Client: What surface of the target does this minibinder cover?

Consultant: It covers a patch of loops and short helical stretches on an archaeal tRNA-guanine(15) transglycosylase, where exposed aromatic rings lie among charged side chains. Nothing here has been assayed: the structures and all effects on binding are computed.

Client: Here is the target sequence: MQRARVIADFQFGRGAGKGLFPDDCDFIFSRTGRVRQITWNGSRLATLRASDGRLTLGMAGAIRLHHALPPPAYRVSIVPEVAEFILKGKNAFCKHVVAADPTIRSGDEVLVVTRDDELLATGAAVLSGEEMLVFNYGVAVKVRQGRSAHDAGKYQPQEDEADDEAAGDAGGAV

And here is the 72-residue starting binder: QDEEIQDLEDVIEFFAERYKNNEELGKFFADALRDFKAAIAAATEGQKRAYLLKYMGIYNQAMDAAARYRNQ

The predicted pose of the binder on its target:
Amino acid sequence: MQRARVIADFQFGRGAGKGLFPDDCDFIFSRTGRVRQITWNGSRLATLRASDGRLTLGMAGAIRLHHALPPPAYRVSIVPEVAEFILKGKNAFCKHVVAADPTIRSGDEVLVVTRDDELLATGAAVLSGEEMLVFNYGVAVKVRQGRSAHDAGKYQPQEDEADDEAAGDAGGAV
Amino acid sequence: QDEEIQDLEDVIEFFAERYKNNEELGKFFADALRDFKAAIAAATEGQKRAYLLKYMGIYNQAMDAAARYRNQ
Repeated sequence: MQRARVIADFQFGRGAGKGLFPDDCDFIFSRTGRVRQITWNGSRLATLRASDGRLTLGMAGAIRLHHALPPPAYRVSIVPEVAEFILKGKNAFCKHVVAADPTIRSGDEVLVVTRDDELLATGAAVLSGEEMLVFNYGVAVKVRQGRSAHDAGKYQPQEDEADDEAAGDAGGAV
Repeated sequence: QDEEIQDLEDVIEFFAERYKNNEELGKFFADALRDFKAAIAAATEGQKRAYLLKYMGIYNQAMDAAARYRNQ
């Protein structure tokens, strides 16, 4: 726990670790005993990337980080016309971007939001925050997971329908 | 490259549906979608990059047109 929170604080800023990782997280370890994934209530919050020791976010983690960090920290804001497209987990193009935290660097984990700071998705920046605003085409953020897919999985039909189908494919397995 | 082709097709299709009841924008995105799919289907591997760049430009022009409706 303490180590994961320290990594999050270095990656996203002070307070991020406590906000991202509640006290009752579960840990999945690699064969070498290193933390591989952090989960909470069965949902993936983050994965610890072996190549550089940085965290990658699941949507449940992005929701928590979004509450923990004040805007504009790690936000990429998009035009409202594409919000539903991004919610479904589609990539954000530079043409979609209206504002970006200038401290974002290529490869950073970011939060894709509306102008009003509504969380739409999480993913990896392809470009720096400054580059996203000056380039006029191409992908700015490779979206890992959109909030609609997550919320649909969260609004689980353990009550009545959807049988087994929603869990197999849309379940944000990736 | 194939991922980028799919990304562009997806966003053009999204806006074709979103603006289907707007005569000018609906036609613009619907024509772009049809023409992009046809171009990619007929393209050799060497041509796909050129078509991708062309239709990203067309998409950007359509988005500029859509922005004008937002500002009316």

How do they meet?

Consultant: The binder uses its first and third helices. Helix 1 lies across the target's F85 and F93 and reaches E81. Helix 3 runs past the target's Y137, K95 and H96 and also reaches E81. Each new design is compared with the working design, meaning the best one so far.

Client: What happens with A to G at position 62, in helix 3?

Consultant: It ranks higher and becomes the working design. Neither alanine nor glycine makes lasting contact with the target, and the binder's Y59 stops resting against the target's F93. The contacts don't explain the gain.

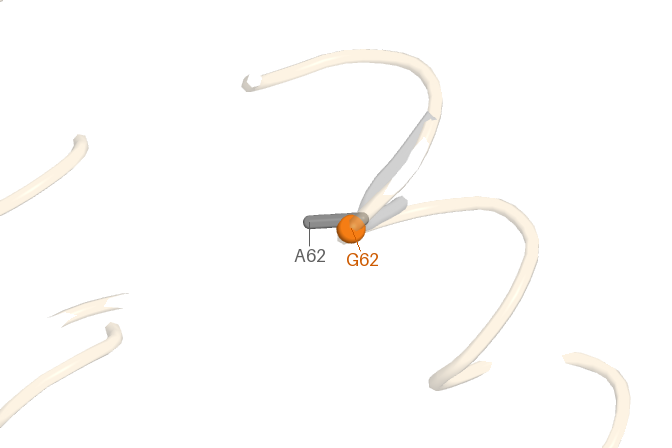
A to G at position 62, with the old side chain gray and the new one orange; target residues, blue in close-ups, are too distant to appear here. Throughout, dashed lines are the polar contacts of just the one model drawn; a bond that most other predictions lack is treated as absent in the text.

Client: And R to K at position 18, in helix 1?

Consultant: This mutation is predicted to boost binding, and it is carried forward. Lysine lies against the target's E81 as arginine does, keeping a positive charge near that acid, while the binder's D7 loses contact with the target's V139. The smaller charged tip may fit better, though the contacts show no clear advantage.

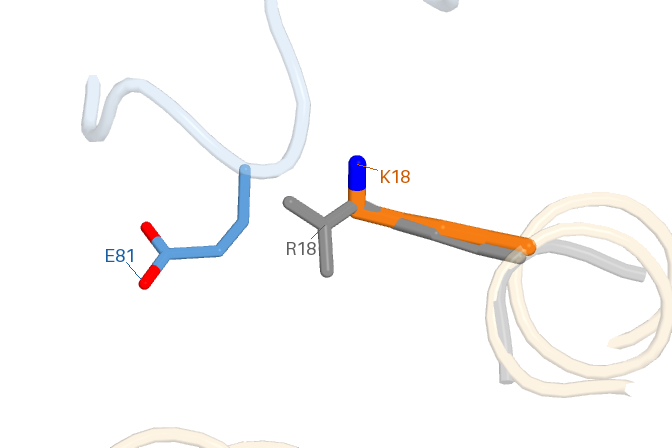
R to K at position 18, beside the target's E81.

Client: What about K to Q at position 18?

Consultant: The modelled interaction gets much weaker, so K18 stays. Glutamine gives up the contact with the target's E81 and only grazes E84. A shorter, neutral side chain probably suits this acidic edge poorly.

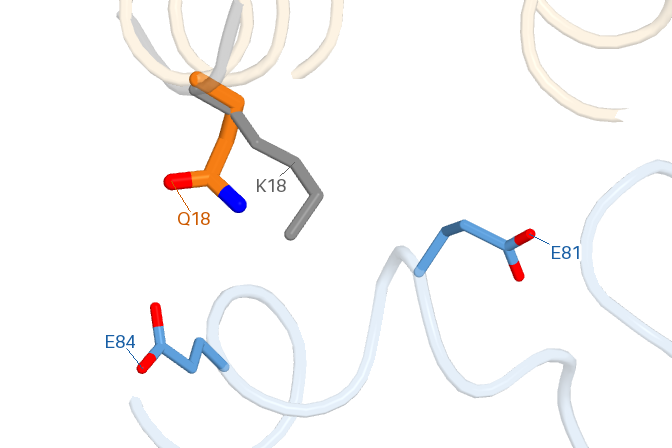
K to Q at position 18, with the target's E81 and E84.

Client: How does N to Q at position 60, in helix 3, fare?

Consultant: It ranks far lower. Like asparagine, glutamine touches the target's K95 and hydrogen bonds to the backbone of N136. Elsewhere, however, the binder's K18 parts from the target's E81, and the binder's M56 from the target's G138. Keeping that hydrogen bond with a longer side chain may push the binder out of place.

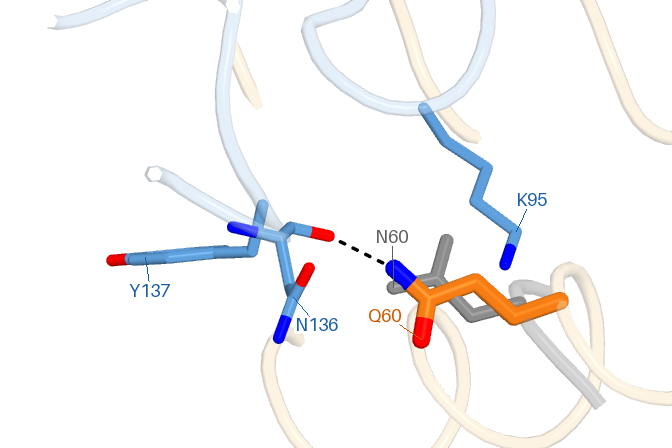
N to Q at position 60, with the target's K95, N136 and Y137.

Client: One turn back along that helix, what does M to N at position 56 do?

Consultant: It is predicted to be harmless but brings no gain, so methionine stays. The contact shifts from the target's G138 to Y137, and the binder's D7 regains the target's V139. This loop seems to accept either a hydrophobic or a polar neighbor.

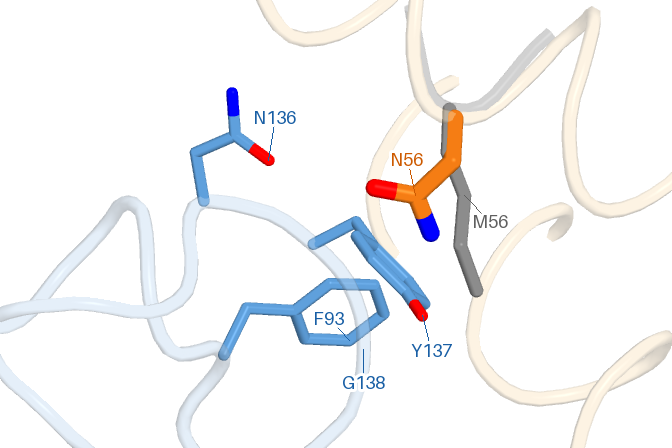
M to N at position 56, with the target's F93, N136, Y137 and G138.

Client: And D to Y at position 64, also in helix 3?

Consultant: That design underperforms badly in silico. Aspartate forms a salt bridge with the target's K95, whereas with tyrosine the binder cannot be placed reliably, so there are no new contacts to interpret. The lost charge, the bulky ring or both could be responsible.

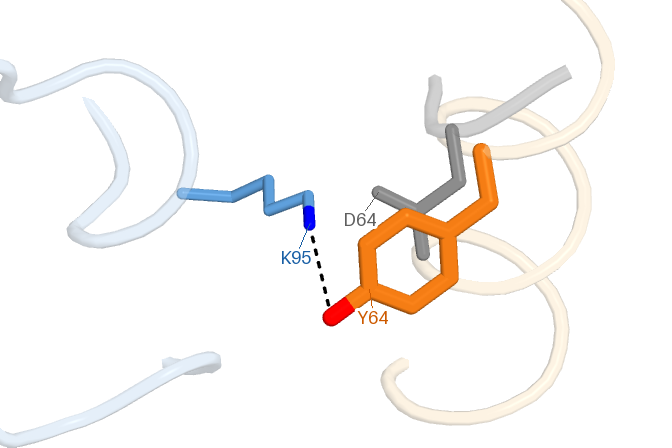
D to Y at position 64, with the target's K95.

Client: What comes of L to F at position 53, earlier in helix 3?

Consultant: The ranking is about the same, and leucine is kept. Leucine only brushes the target's Y137, while phenylalanine settles against it. Aromatic rings often pair well, but the fuller contact apparently adds little here.

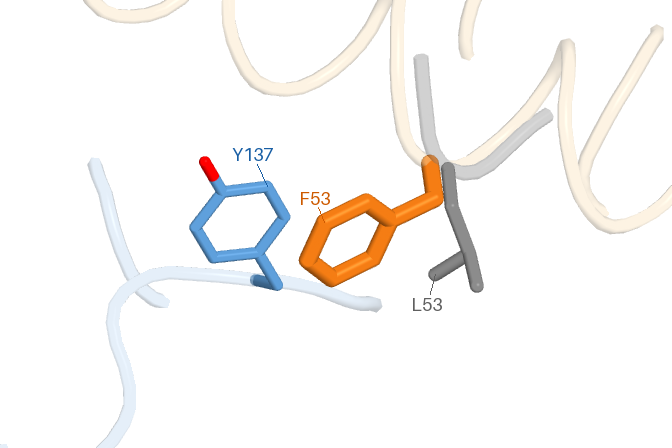
L to F at position 53, beside the target's Y137.

Client: Back in helix 1, how about L to V at position 8?

Consultant: It is predicted to diminish binding and is dropped. Valine sits against the target's F93, which leucine only skims in the working design, so the contacts don't account for the loss. One possibility is that valine, branched close to the backbone, supports the helix less well.

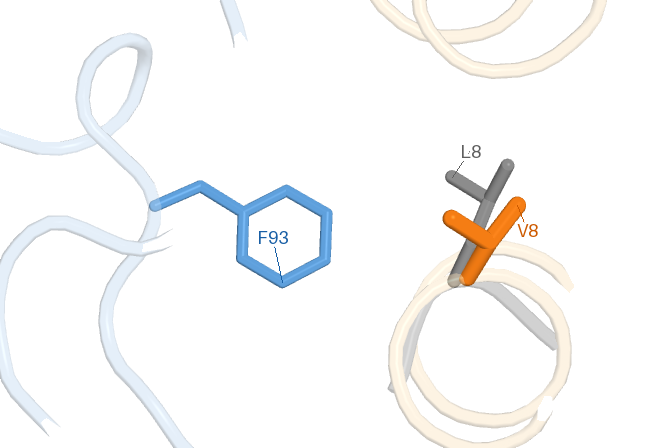
L to V at position 8, beside the target's F93.

Client: What about F to M at position 15, in the same helix?

Consultant: It outperforms the working design in silico by a wide margin and replaces it. Phenylalanine presses against the target's E81 and V82, while methionine touches them only lightly. Meanwhile, the binder's N60 gains contact with the target's Y137, and the binder's R70 with the target's P80. A slimmer, flexible side chain may let helix 3 seat more closely.

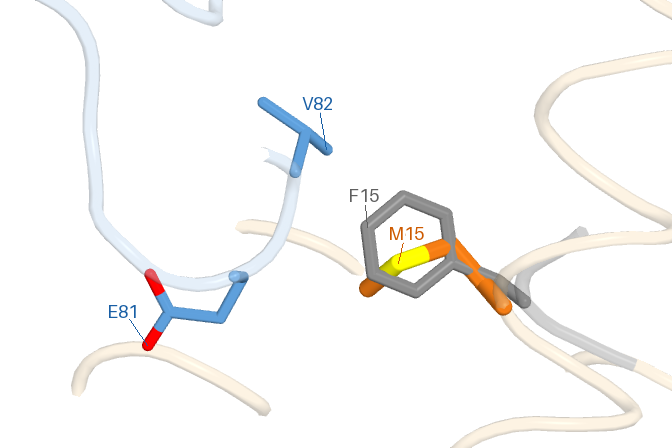
F to M at position 15, with the target's E81 and V82.

Client: With M15 in place, what does Y to Q at position 59, in helix 3, do?

Consultant: The modelled interaction is essentially unchanged, so tyrosine stays. In the working design, Y59 again leans on the target's F93 and hydrogen bonds to H96. Glutamine keeps only the hydrogen bond. The binder's L8 and M56 pick up the target's F93 and the binder's M63 reaches the target's V82, though the binder's N60 loses the target's Y137. These shifts may roughly cancel.

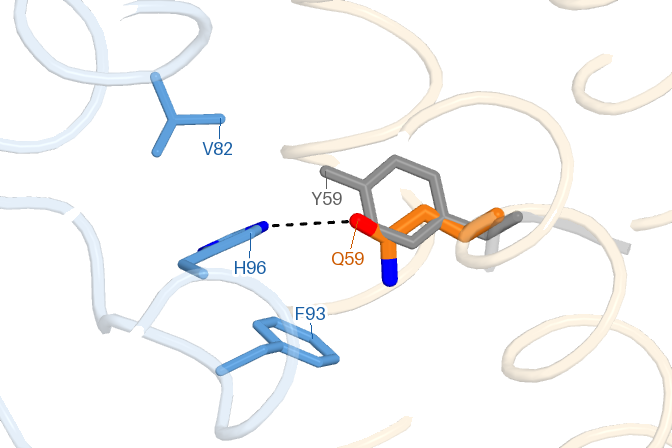
Y to Q at position 59, with the target's V82, F93 and H96.

Client: And A to V at position 67, further along helix 3?

Consultant: It ranks about level, and alanine is retained. Both side chains make only glancing contact with the target's E81, so the extra bulk seems to find nothing new to touch.

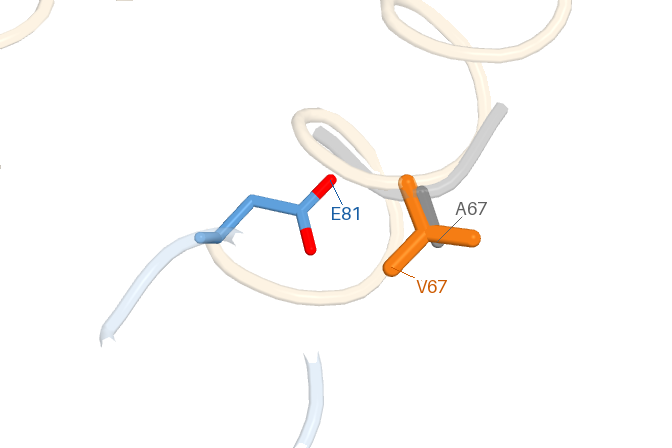
A to V at position 67, near the target's E81.

Client: How does K to L at position 18 compare?

Consultant: That mutation is predicted to be harmful. Leucine keeps lysine's contact with the target's E81 but has no charge. Taken with the arginine and glutamine designs, this suggests that both reaching E81 and carrying a positive charge matter here.

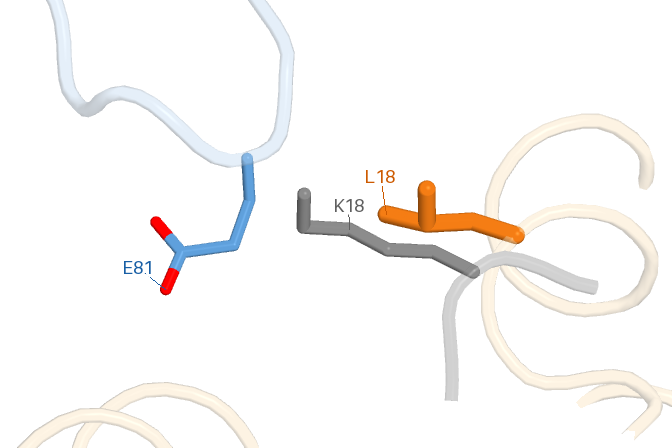
K to L at position 18, beside the target's E81.

Client: What about G to A at position 57, in helix 3?

Consultant: Predicted binding holds steady, and glycine stays. The added methyl group turns a faint touch on the target's Y137 into a fuller one. As at binder position 53, more contact with that ring brings no evident benefit.

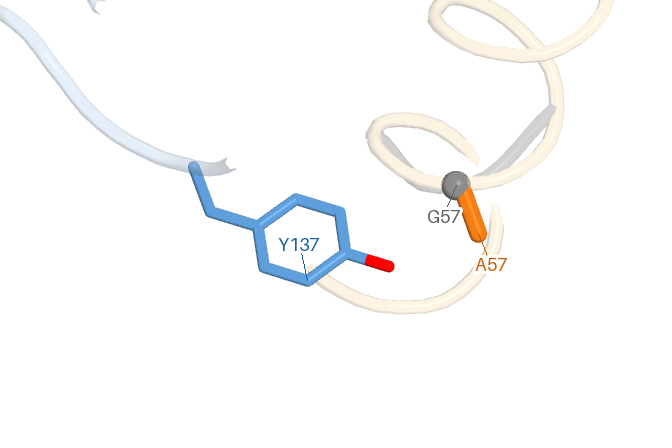
G to A at position 57, beside the target's Y137.

Client: And R to L at position 70, near the end of helix 3?

Consultant: It is predicted to diminish binding sharply. Arginine lies along the target's P80 and E81 and forms a salt bridge with E81, despite the like charge of the target's R115 nearby. Leucine still touches E81 but loses the bridge and P80, and the binder's Y59 leaves the target's F93. The bridge probably outweighs any repulsion from R115.

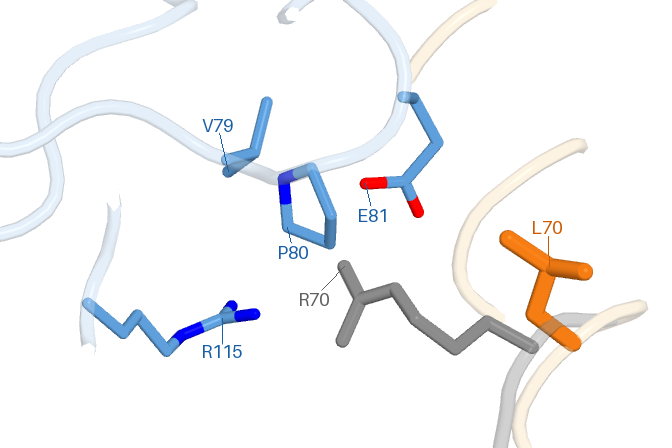
R to L at position 70, with the target's V79, P80, E81 and R115.

Client: What does V to M at position 11, in helix 1, do?

Consultant: The design ranks far lower. Valine nestles against the target's F85 and F93, and methionine keeps both while also reaching H96. The binder's M63 gains the target's V82, but the binder's Y59 loses the target's F93. The longer side chain may crowd a space that valine already fills.

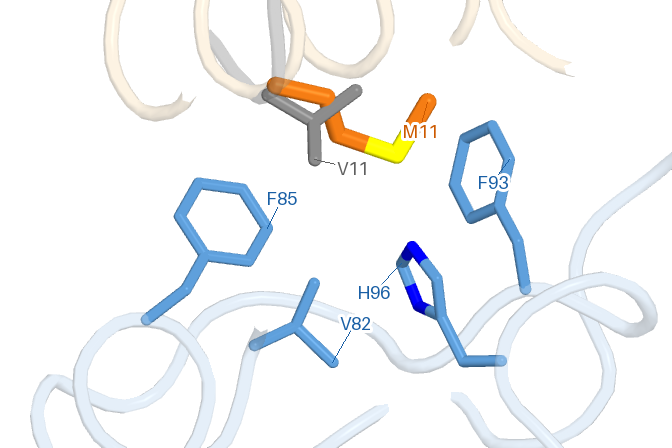
V to M at position 11, with the target's V82, F85, F93 and H96.

Client: And M to I at position 15?

Consultant: The modelled interaction gets weaker, so methionine stays. Isoleucine trades light contact with the target's E81 and V82 for firmer contact with E81 alone. The binder's M63 also meets E81, and the binder's Y59 slips off the target's F93. Since phenylalanine also ranks below methionine, this site may prefer a flexible, unbranched side chain.

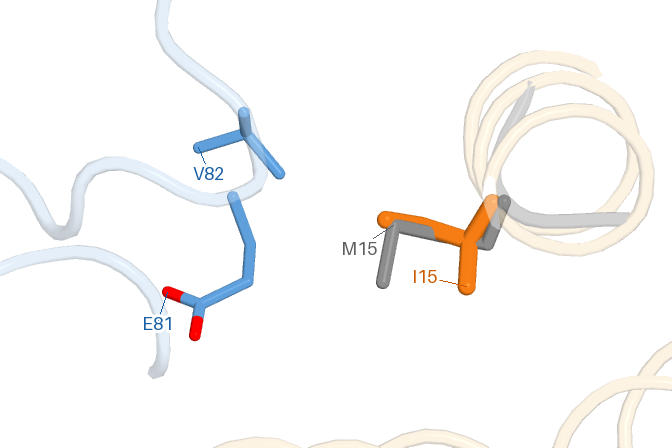
M to I at position 15, with the target's E81 and V82.

Client: Which design comes out best overall?

Consultant: The one combining A to G at position 62, R to K at position 18 and F to M at position 15. It ranks far higher than the start, and its interface is predicted with confidence.

Its sequence is: QDEEIQDLEDVIEFMAEKYKNNEELGKFFADALRDFKAAIAAATEGQKRAYLLKYMGIYNQGMDAAARYRNQ

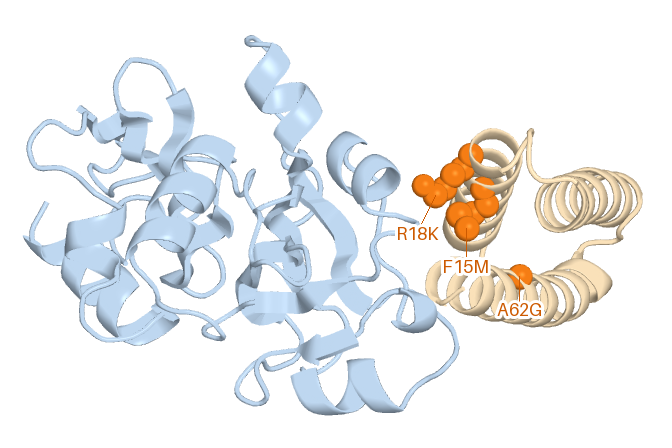
The whole final complex, with the target pale blue, the binder pale orange and the side chains that differ from the start as orange spheres.

Client: So what does this target want from a binder?

Consultant: The predictions favor compact hydrophobic contact over the target's F85 and F93, bordered by matching charges. On binder helix 1, V11 meets both rings and does much better than methionine. The binder's F14 covers the target's F85, D10 pairs with the target's K90, and D7 hydrogen bonds to the target's N91, though no mutation tests those three.

Around the target's E81, they favor a flexible methionine at binder position 15, lysine at 18 and a salt-bridging arginine at 70. Near the target's K95, they favor aspartate at binder position 64 and the short amide of asparagine at 60, bonded to the backbone of the target's N136. Binder positions 53, 56, 57, 59 and 67 each tolerate the one alternative tried, and glycine is preferred to alanine at 62 for no visible reason.

They disfavor removing the binder's charges at 18, 64 or 70, lengthening the side chains at 11 or 60, and placing valine at 8 or phenylalanine or isoleucine at 15. On this surface, predicted binding appears to depend more on fit and charge than on added contact.